# Side-chain replacements in a nanobody designed against NifX

Target, nitrogen fixation protein NifX from Desulfuromonadales: MKVAFASNDKIHVNEHFGRAEQFMIWEVGPEEAGFTGVVQVKTEGDDEADRIESRCSGLADCALVYVAEIGGPAAARLVAKKIHPIKSKEREPITTVVAKLQEVLRDSPPPWLRKALLKGERPGLEA

Starting nanobody (VHH): QVQLVESGGGLVQAGGSLRLSCAASGRTSGYNHLGWFRRAPGKEREFVATISWNGKIEFYTDSVKGRFTISRDHAKNTVSLQMNSLRPEDTAVYYCAATEQKTIVTNPEKYDYWGQGTRVTVSA

Modelled complex:
């Protein structure tokens, strides 16, 4: 599945969803994970709703997005697109978050996470 | 039907720069992304970068991030790839491609229209 991380340094989850100018995109499965690329978002001059929509559109193929902080309107827009927003704590390293996610995927993933895996199998991406 | 024509390829020394351009003609409405792929000798086509129709969303493969910049000129109906700090491993035929997919896609099989390619050779 594709997982996005709001980050300004490629290393930590350290950006607010609405202010992040880039998202690190990882492909994450139970046994393998890898960094695949960077989504850059250019919303200079846009109002809040347009900034939210641009970010949601840039992450449309992602199942999960990890952020330092997110507002209610942005979270609702992501959920409507079947993208699950997750708040990280203490500016966690991305690799630590990926490892924890993989442990959950290998064990007994909860129903919502099993649904998110199915989105990762949608058209537009091949393993 | 859309036609895509690349230009700007050539021979350049390592550390140099080139700017590729892709002119689109025909029906261009309905595309969600335009992008660049490349094929090195003896290899499969690989994804390089893509830009959304409105120019606000860019996606780069890891190996080119920070060196290559994709941009779009809506008025001229062109997409460009500025390639800086070129390395010998960037040597390839570069292809412009367009897709109607709504999401960022890196699989060349999901791109509906392709240019003929432009050759880039980076010498040591």
């Amino acid at each position: 599945m594709k997982v996005a991380f709001a980050s300004n340094d490629k290393i930590h989850v350290n950006e607010h969803f609405g202010r992040a100018e880039q998202f690190m995109i990882w492909e994450v499965g139970p046994e393998e994970a890898g960094f695949t690329g960077v989504v850059q978002v250019k919303t200079e001059g846009d109002d809040e709703a347009d900034r939210i929509e641009s970010r949601c559109s840039g992450l449309a193929d992602c199942a999960l997005v990890y952020v330092a902080e997110i507002g209610g309107p942005a979270a609702a827009r992501l959920v409507a697109k079947k993208i699950h927003p997750i708040k990280s704590k203490e500016r966690e390293p991305i690799t630590t978050v990926v490892a924890k996610l993989q442990e959950v995927l290998r064990d007994s993933p909860p129903p919502w996470l099993r649904k998110a895996l199915l989105k990762g199998e949608r058209p537009g991406l091949e393993a | 039907q859309v036609q895509l024509v690349e230009s700007g390829g050539g021979l350049v020394q390592a550390g140099g720069s080139l700017r590729l351009s892709c002119a689109a003609s025909g029906r261009t409405s309905g595309y969600n992304h335009l992008g660049w792929f490349r094929r090195a000798p003896g290899k499969e086509r690989e994804f390089v970068a893509t830009i959304s129709w409105n120019g606000k969303i860019e996606f780069y493969t890891d190996s080119v991030k920070g060196r290559f910049t994709i941009s779009r000129d809506h008025a001229k109906n062109t997409v460009s790839l500025q390639m800086n700090s070129l390395r010998p491993e960037d040597t390839a035929v570069y292809y412009c491609a367009a897709t109607e997919q709504k999401t960022i896609v890196t699989n060349p099989e999901k791109y509906d229209y392709w240019g003929q390619g432009t050759r880039v050779t980076v010498s040591a």

All structures and outcomes below are computed from a structural model and, though plausible, have not been checked by experiment. Numbering runs sequentially along each chain and follows no antibody scheme.

## The binding site

The site centres on a NifX strand spanning Phe35 to Val41, with nearby loops and a helix bearing Ser54, Ser57 and Gly58. CDR2 and the adjoining framework run alongside this strand: nanobody Lys56, Glu58 and Tyr60 form backbone hydrogen bonds with NifX Lys42, Gln40 and Val38, respectively. Between them, nanobody Ile57 and Phe59 rest against the target, while Thr103 in CDR3 meets the NifX loop at Ala60 and Asp61.

Each round is compared with the current lead, initially the starting design.

## CDR2 and the CDR3 flank

In round 1, N107Y is predicted to impair binding. Asn107, in CDR3, has no stable contact with NifX, and the tyrosine variant cannot be placed reliably on the target. The contacts do not explain the loss, and the starting design remains the lead.

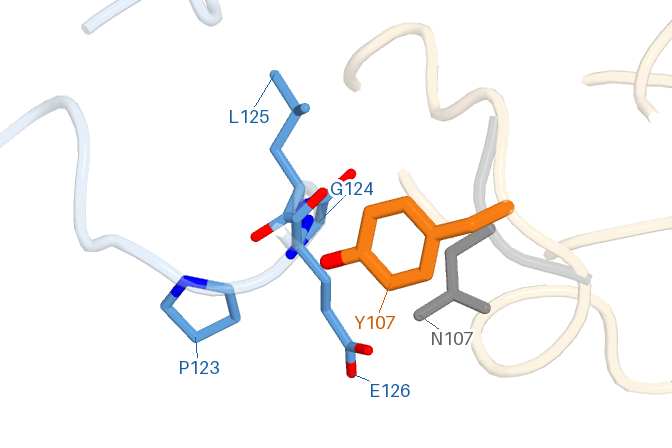
N107Y is shown with NifX Pro123 to Glu126, with the old side chain in gray, the new one in orange and target residues in blue. These views use one predicted model apiece and draw its polar contacts as dashes; a bond that most other predictions lack is treated as absent in the text.

Round 2 introduces I57S+V105Q, and predicted affinity falls sharply. Nanobody Ile57 lies against NifX Val41, Ser54 and Gly58, between strand and helix, whereas Val105 in CDR3 has no steady partner. The variant has no well-defined binding mode. A small, polar serine probably fills that space poorly, although the two replacements are not separated.

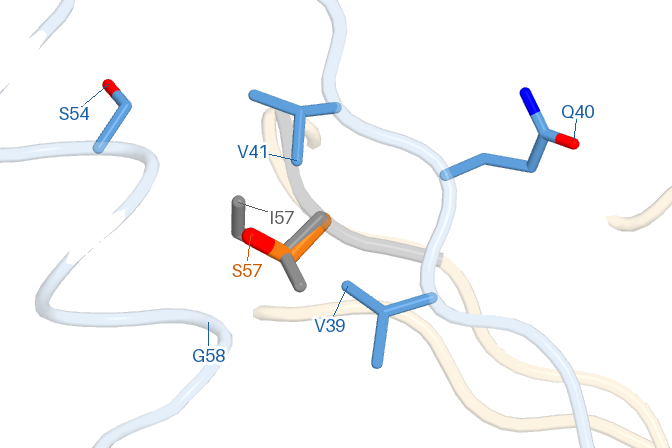
I57S is shown with NifX Val39 to Val41, Ser54 and Gly58.

E58R, in round 3, is predicted to be severely damaging. Besides its backbone bond, nanobody Glu58 lies along NifX Lys42 and forms a salt bridge with it. Arginine would put two positive charges side by side, a likely reason that no dependable complex emerges.

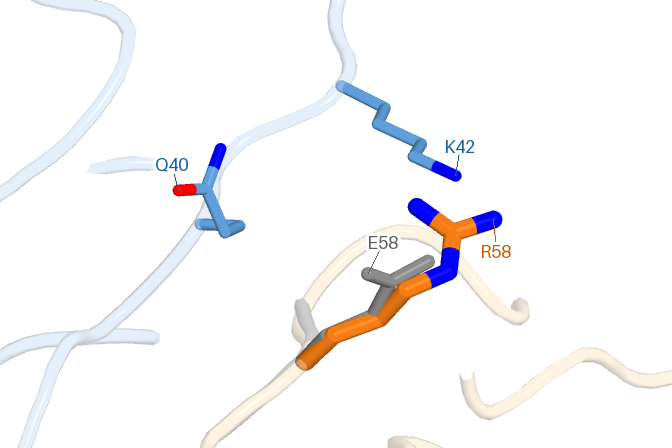
E58R is shown with NifX Gln40 and Lys42.

The pair in round 4, E58R+F59V, is predicted to diminish binding greatly. Nanobody Phe59 covers NifX Ile25, Gly37, Val38 and Val39, a nonpolar patch that valine would be expected to cover less fully. The variant's placement is uncertain, but since E58R alone is enough for a large loss, the cost of F59V is unknown.

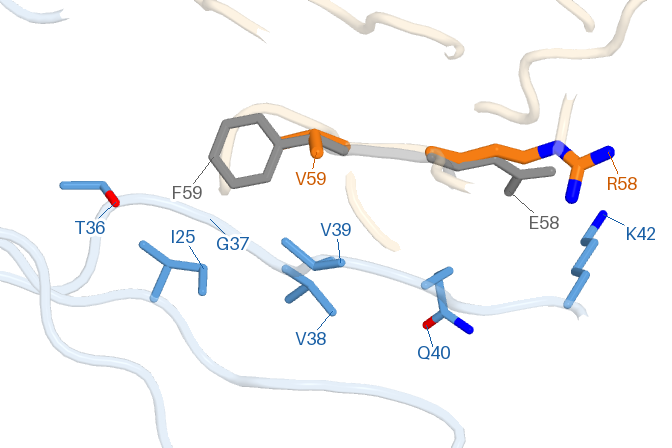
E58R+F59V is shown with NifX Ile25, Thr36 to Gln40 and Lys42.

In round 5, I57W+V105I is predicted to be strongly deleterious. No reliable arrangement replaces the fit of nanobody Ile57 between the target's strand and helix. V105I is a conservative change at a position without stable contacts, so the bulky tryptophan is the likelier cause. Together with round 2, this suggests a space suited to a medium-sized aliphatic side chain.

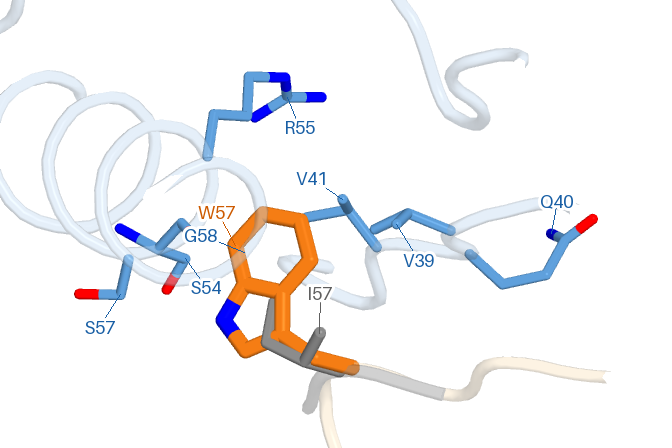
I57W is shown with NifX Val39 to Val41, Ser54, Arg55, Ser57 and Gly58.

T103R+N107Y, in round 6, is predicted to be neutral. Nanobody Thr103 touches NifX Ala60 and Asp61, while arginine retains only Ala60, and the new Tyr107 reaches NifX Pro123. Elsewhere, nanobody Lys56 and Asp62 gain packing against NifX Asp46 and Thr36, respectively, and nanobody Thr106 hydrogen-bonds to NifX Lys2. T103R appears to offset the penalty of N107Y alone, but the pair is not carried forward.

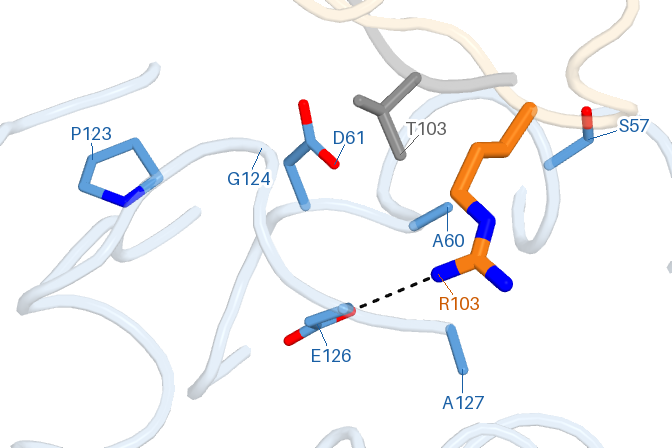
T103R is shown with NifX residues including Ser57, Ala60, Asp61 and Pro123.

With K56V+E58I in round 7, predicted affinity falls steeply. Nanobody Lys56 and Glu58 form salt bridges with NifX Asp46 and Lys42, respectively, and the variant has no clear position on the target. Valine and isoleucine generally suit strands, so the loss more plausibly reflects the removal of one or both charges.

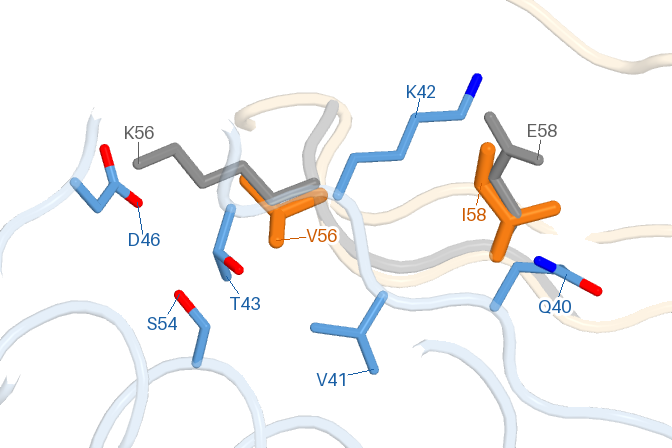
K56V+E58I is shown with NifX Gln40 to Thr43, Asp46 and Ser54.

## CDR1 and the neighbouring loops

In round 8, H33Y+N107Y is predicted to boost binding greatly. Neither original residue has a stable target contact. Tyr33, in CDR1, now grazes the NifX helix at Ser57 and Gly58, and nanobody Tyr107 lies against the target's C-terminal Glu126 and Ala127. Because N107Y alone is unfavourable, H33Y makes the difference in this pairing, although its light contact hardly explains so large a gain and it is not tested alone. This variant becomes the current lead.

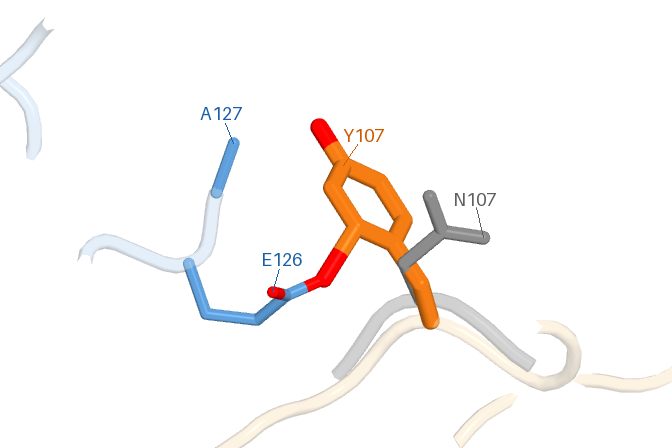
N107Y is shown with NifX Glu126 and Ala127.

Round 9 introduces E58Q, which is predicted to impair binding severely. Glutamine is close to glutamate in size and can still hydrogen-bond, but it cannot form the salt bridge with NifX Lys42, and the modelled complex becomes unreliable. With the arginine and isoleucine variants, this points to a need for negative charge at nanobody position 58.

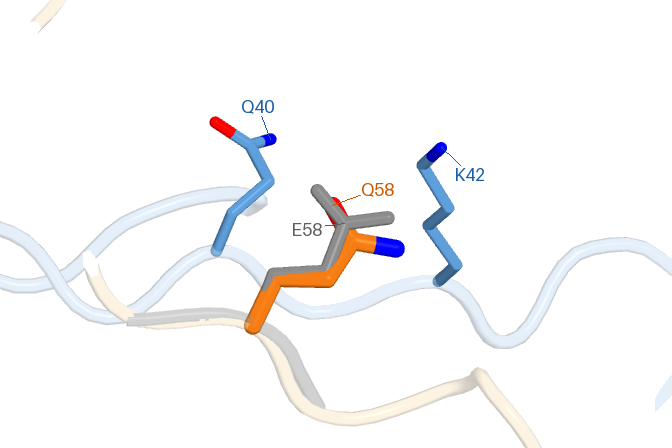
E58Q is shown with NifX Gln40 and Lys42.

Y33L+K56P, in round 10, is predicted to be highly damaging. Leucine removes the nanobody's aromatic ring beside the NifX helix. Proline gives up the salt bridge to NifX Asp46 and may distort the backbone that pairs with NifX Lys42. Either replacement could account for the lack of a settled binding mode.

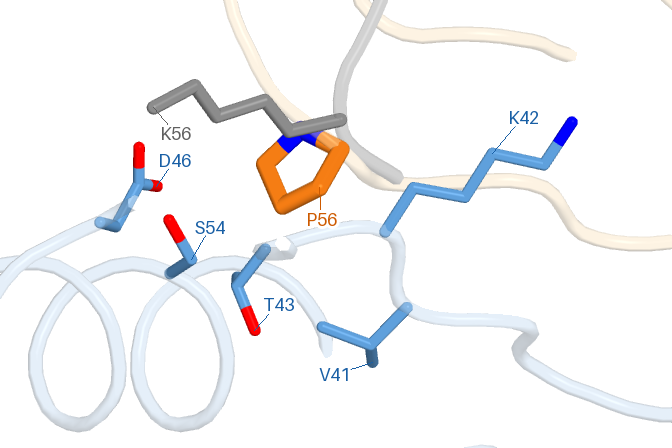
K56P is shown with NifX Val41 to Thr43, Asp46 and Ser54.

## CDR3 at the NifX Asp61 loop

In round 11, I104G is predicted to improve binding. Nanobody Ile104 only brushes NifX Val39, Gly58 and Asp61, whereas glycine hydrogen-bonds to that aspartate through its backbone. Removing the side chain may let the loop approach more closely. Contacts also shift elsewhere: nanobody Phe59 leaves NifX Ile25, Gly37 and Val38 and gains Gly58, while nanobody Asp62 adds packing and a backbone hydrogen bond with NifX Thr36. I104G joins the current lead.

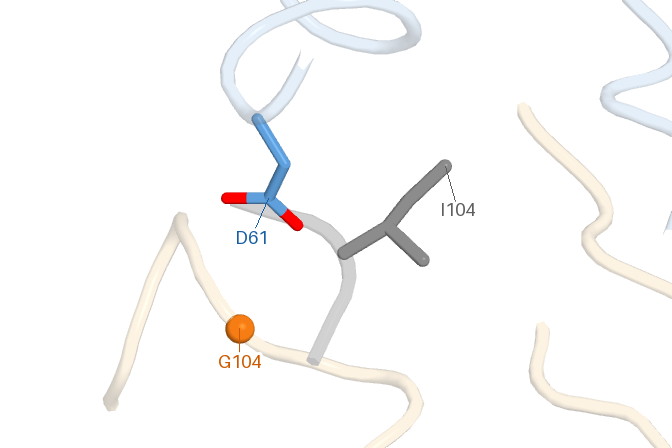
I104G is shown with NifX Asp61.

With G104A in round 12, predicted affinity falls heavily. The variant cannot be positioned with confidence, so the fate of the backbone bond to NifX Asp61 is unknown. Since alanine and isoleucine both fare worse than glycine, this arrangement may leave no room for a side chain or may require backbone angles that favour glycine.

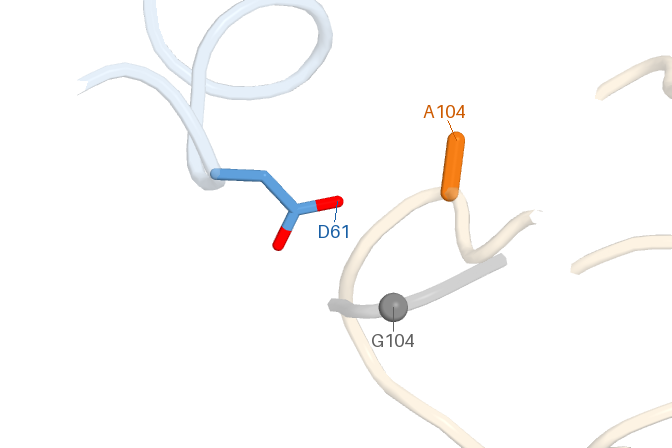
G104A is shown with NifX Asp61.

## The CDR2 turn and the surrounding rim

Round 13 combines G55E+E58Q and is predicted to be strongly deleterious. Nanobody Gly55 makes only glancing contact with NifX Lys42, and the variant yields no trustworthy complex. A glutamate at position 55 apparently cannot stand in for the one removed from position 58, though its own effect is not isolated.

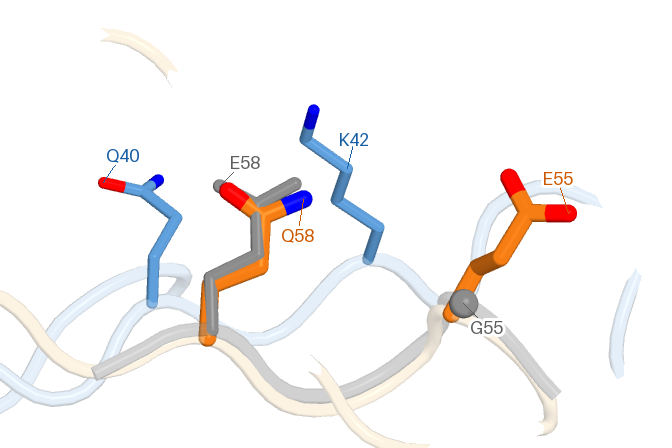
G55E+E58Q is shown with NifX Gln40 and Lys42.

K56H+Y107L, in round 14, is predicted to diminish binding greatly. Nanobody His56 keeps the backbone bond with NifX Lys42 but loses the salt bridge to NifX Asp46. In the current lead, Tyr107 rests on NifX Lys2, Arg122 and Pro123, whereas leucine finds no lasting partner. A new hydrogen bond from nanobody Thr106 to NifX Lys2 does not compensate, and either loss, or both, may be responsible.

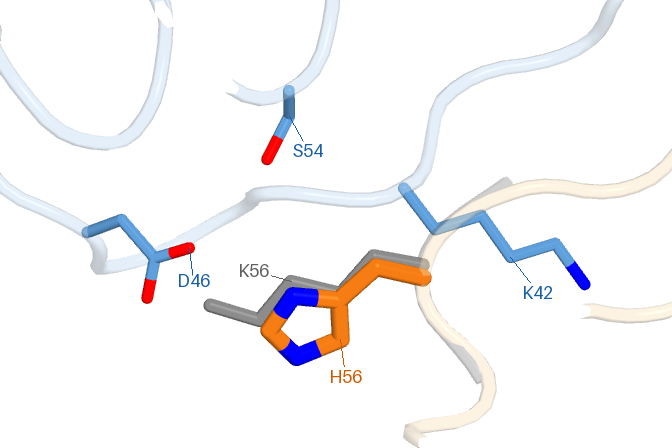
K56H is shown with NifX Lys42, Asp46 and Ser54.

In round 15, T106V is predicted to be tolerated, with no clear gain. The faint contact between nanobody Thr106 and NifX Lys2 disappears, and nanobody Tyr107 gains a hydrogen bond to that lysine. The threonine hydroxyl seems dispensable, and the lead is unchanged.

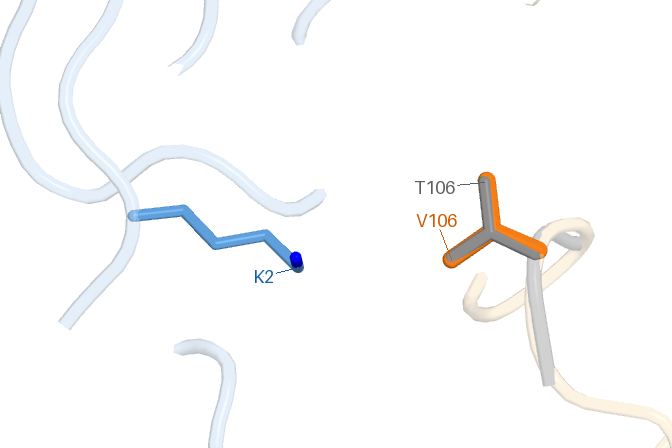
T106V is shown with NifX Lys2.

Y31I+Q101S, in round 16, is predicted to be neutral. Neither position 31 in CDR1 nor position 101 in CDR3 holds a stable target contact before or after replacement, which is consistent with the outcome. The pair is not retained.

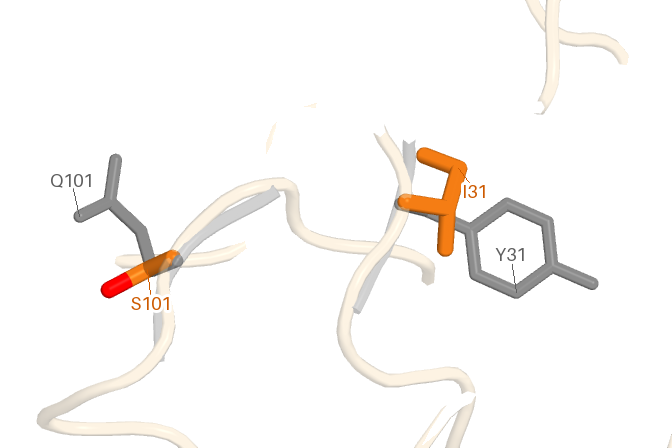
Y31I+Q101S is shown with no NifX residue close enough to be drawn.

## The whole interface

The best design of the series is the round 11 variant. It carries H33Y+I104G+N107Y and is predicted to bind far better than the starting nanobody, with a confidently modelled interface.

Final nanobody: QVQLVESGGGLVQAGGSLRLSCAASGRTSGYNYLGWFRRAPGKEREFVATISWNGKIEFYTDSVKGRFTISRDHAKNTVSLQMNSLRPEDTAVYYCAATEQKTGVTYPEKYDYWGQGTRVTVSA

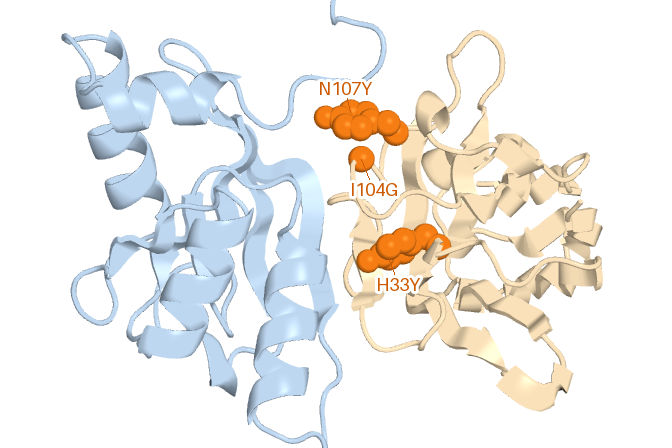
The final complex is shown with NifX in pale blue, the nanobody in pale orange and the side chains that differ from the start as orange spheres.

The predictions favour a binder that pairs its backbone with the NifX strand and the adjoining Lys42 through nanobody positions 56, 58, 60 and 62, supported by framework Lys65 at NifX Val38 and Gln40. The clearest side-chain preference is for glutamate at 58, opposite NifX Lys42. Lysine at 56, facing NifX Asp46, and a medium-sized aliphatic residue at 57, against the helix, also appear preferred, although that evidence comes from paired replacements. Nanobody Phe59 supplies nonpolar contact with NifX Val39 and Gly58.

Beyond the strand, the predictions favour glycine at nanobody position 104, bonded to NifX Asp61, and tyrosines at 33 and 107 together. Nanobody Tyr107, Glu109 and Lys110 engage the target around Arg122 and Pro123, with Glu109 forming a salt bridge to the arginine. Nanobody positions 31, 101 and 106 accept the replacements tried. The changes to avoid are neutralising or reversing the charge at 58 and adding a side chain at 104, and probably also removing the charge at 56, making residue 57 much larger or small and polar, or exchanging either tyrosine for leucine.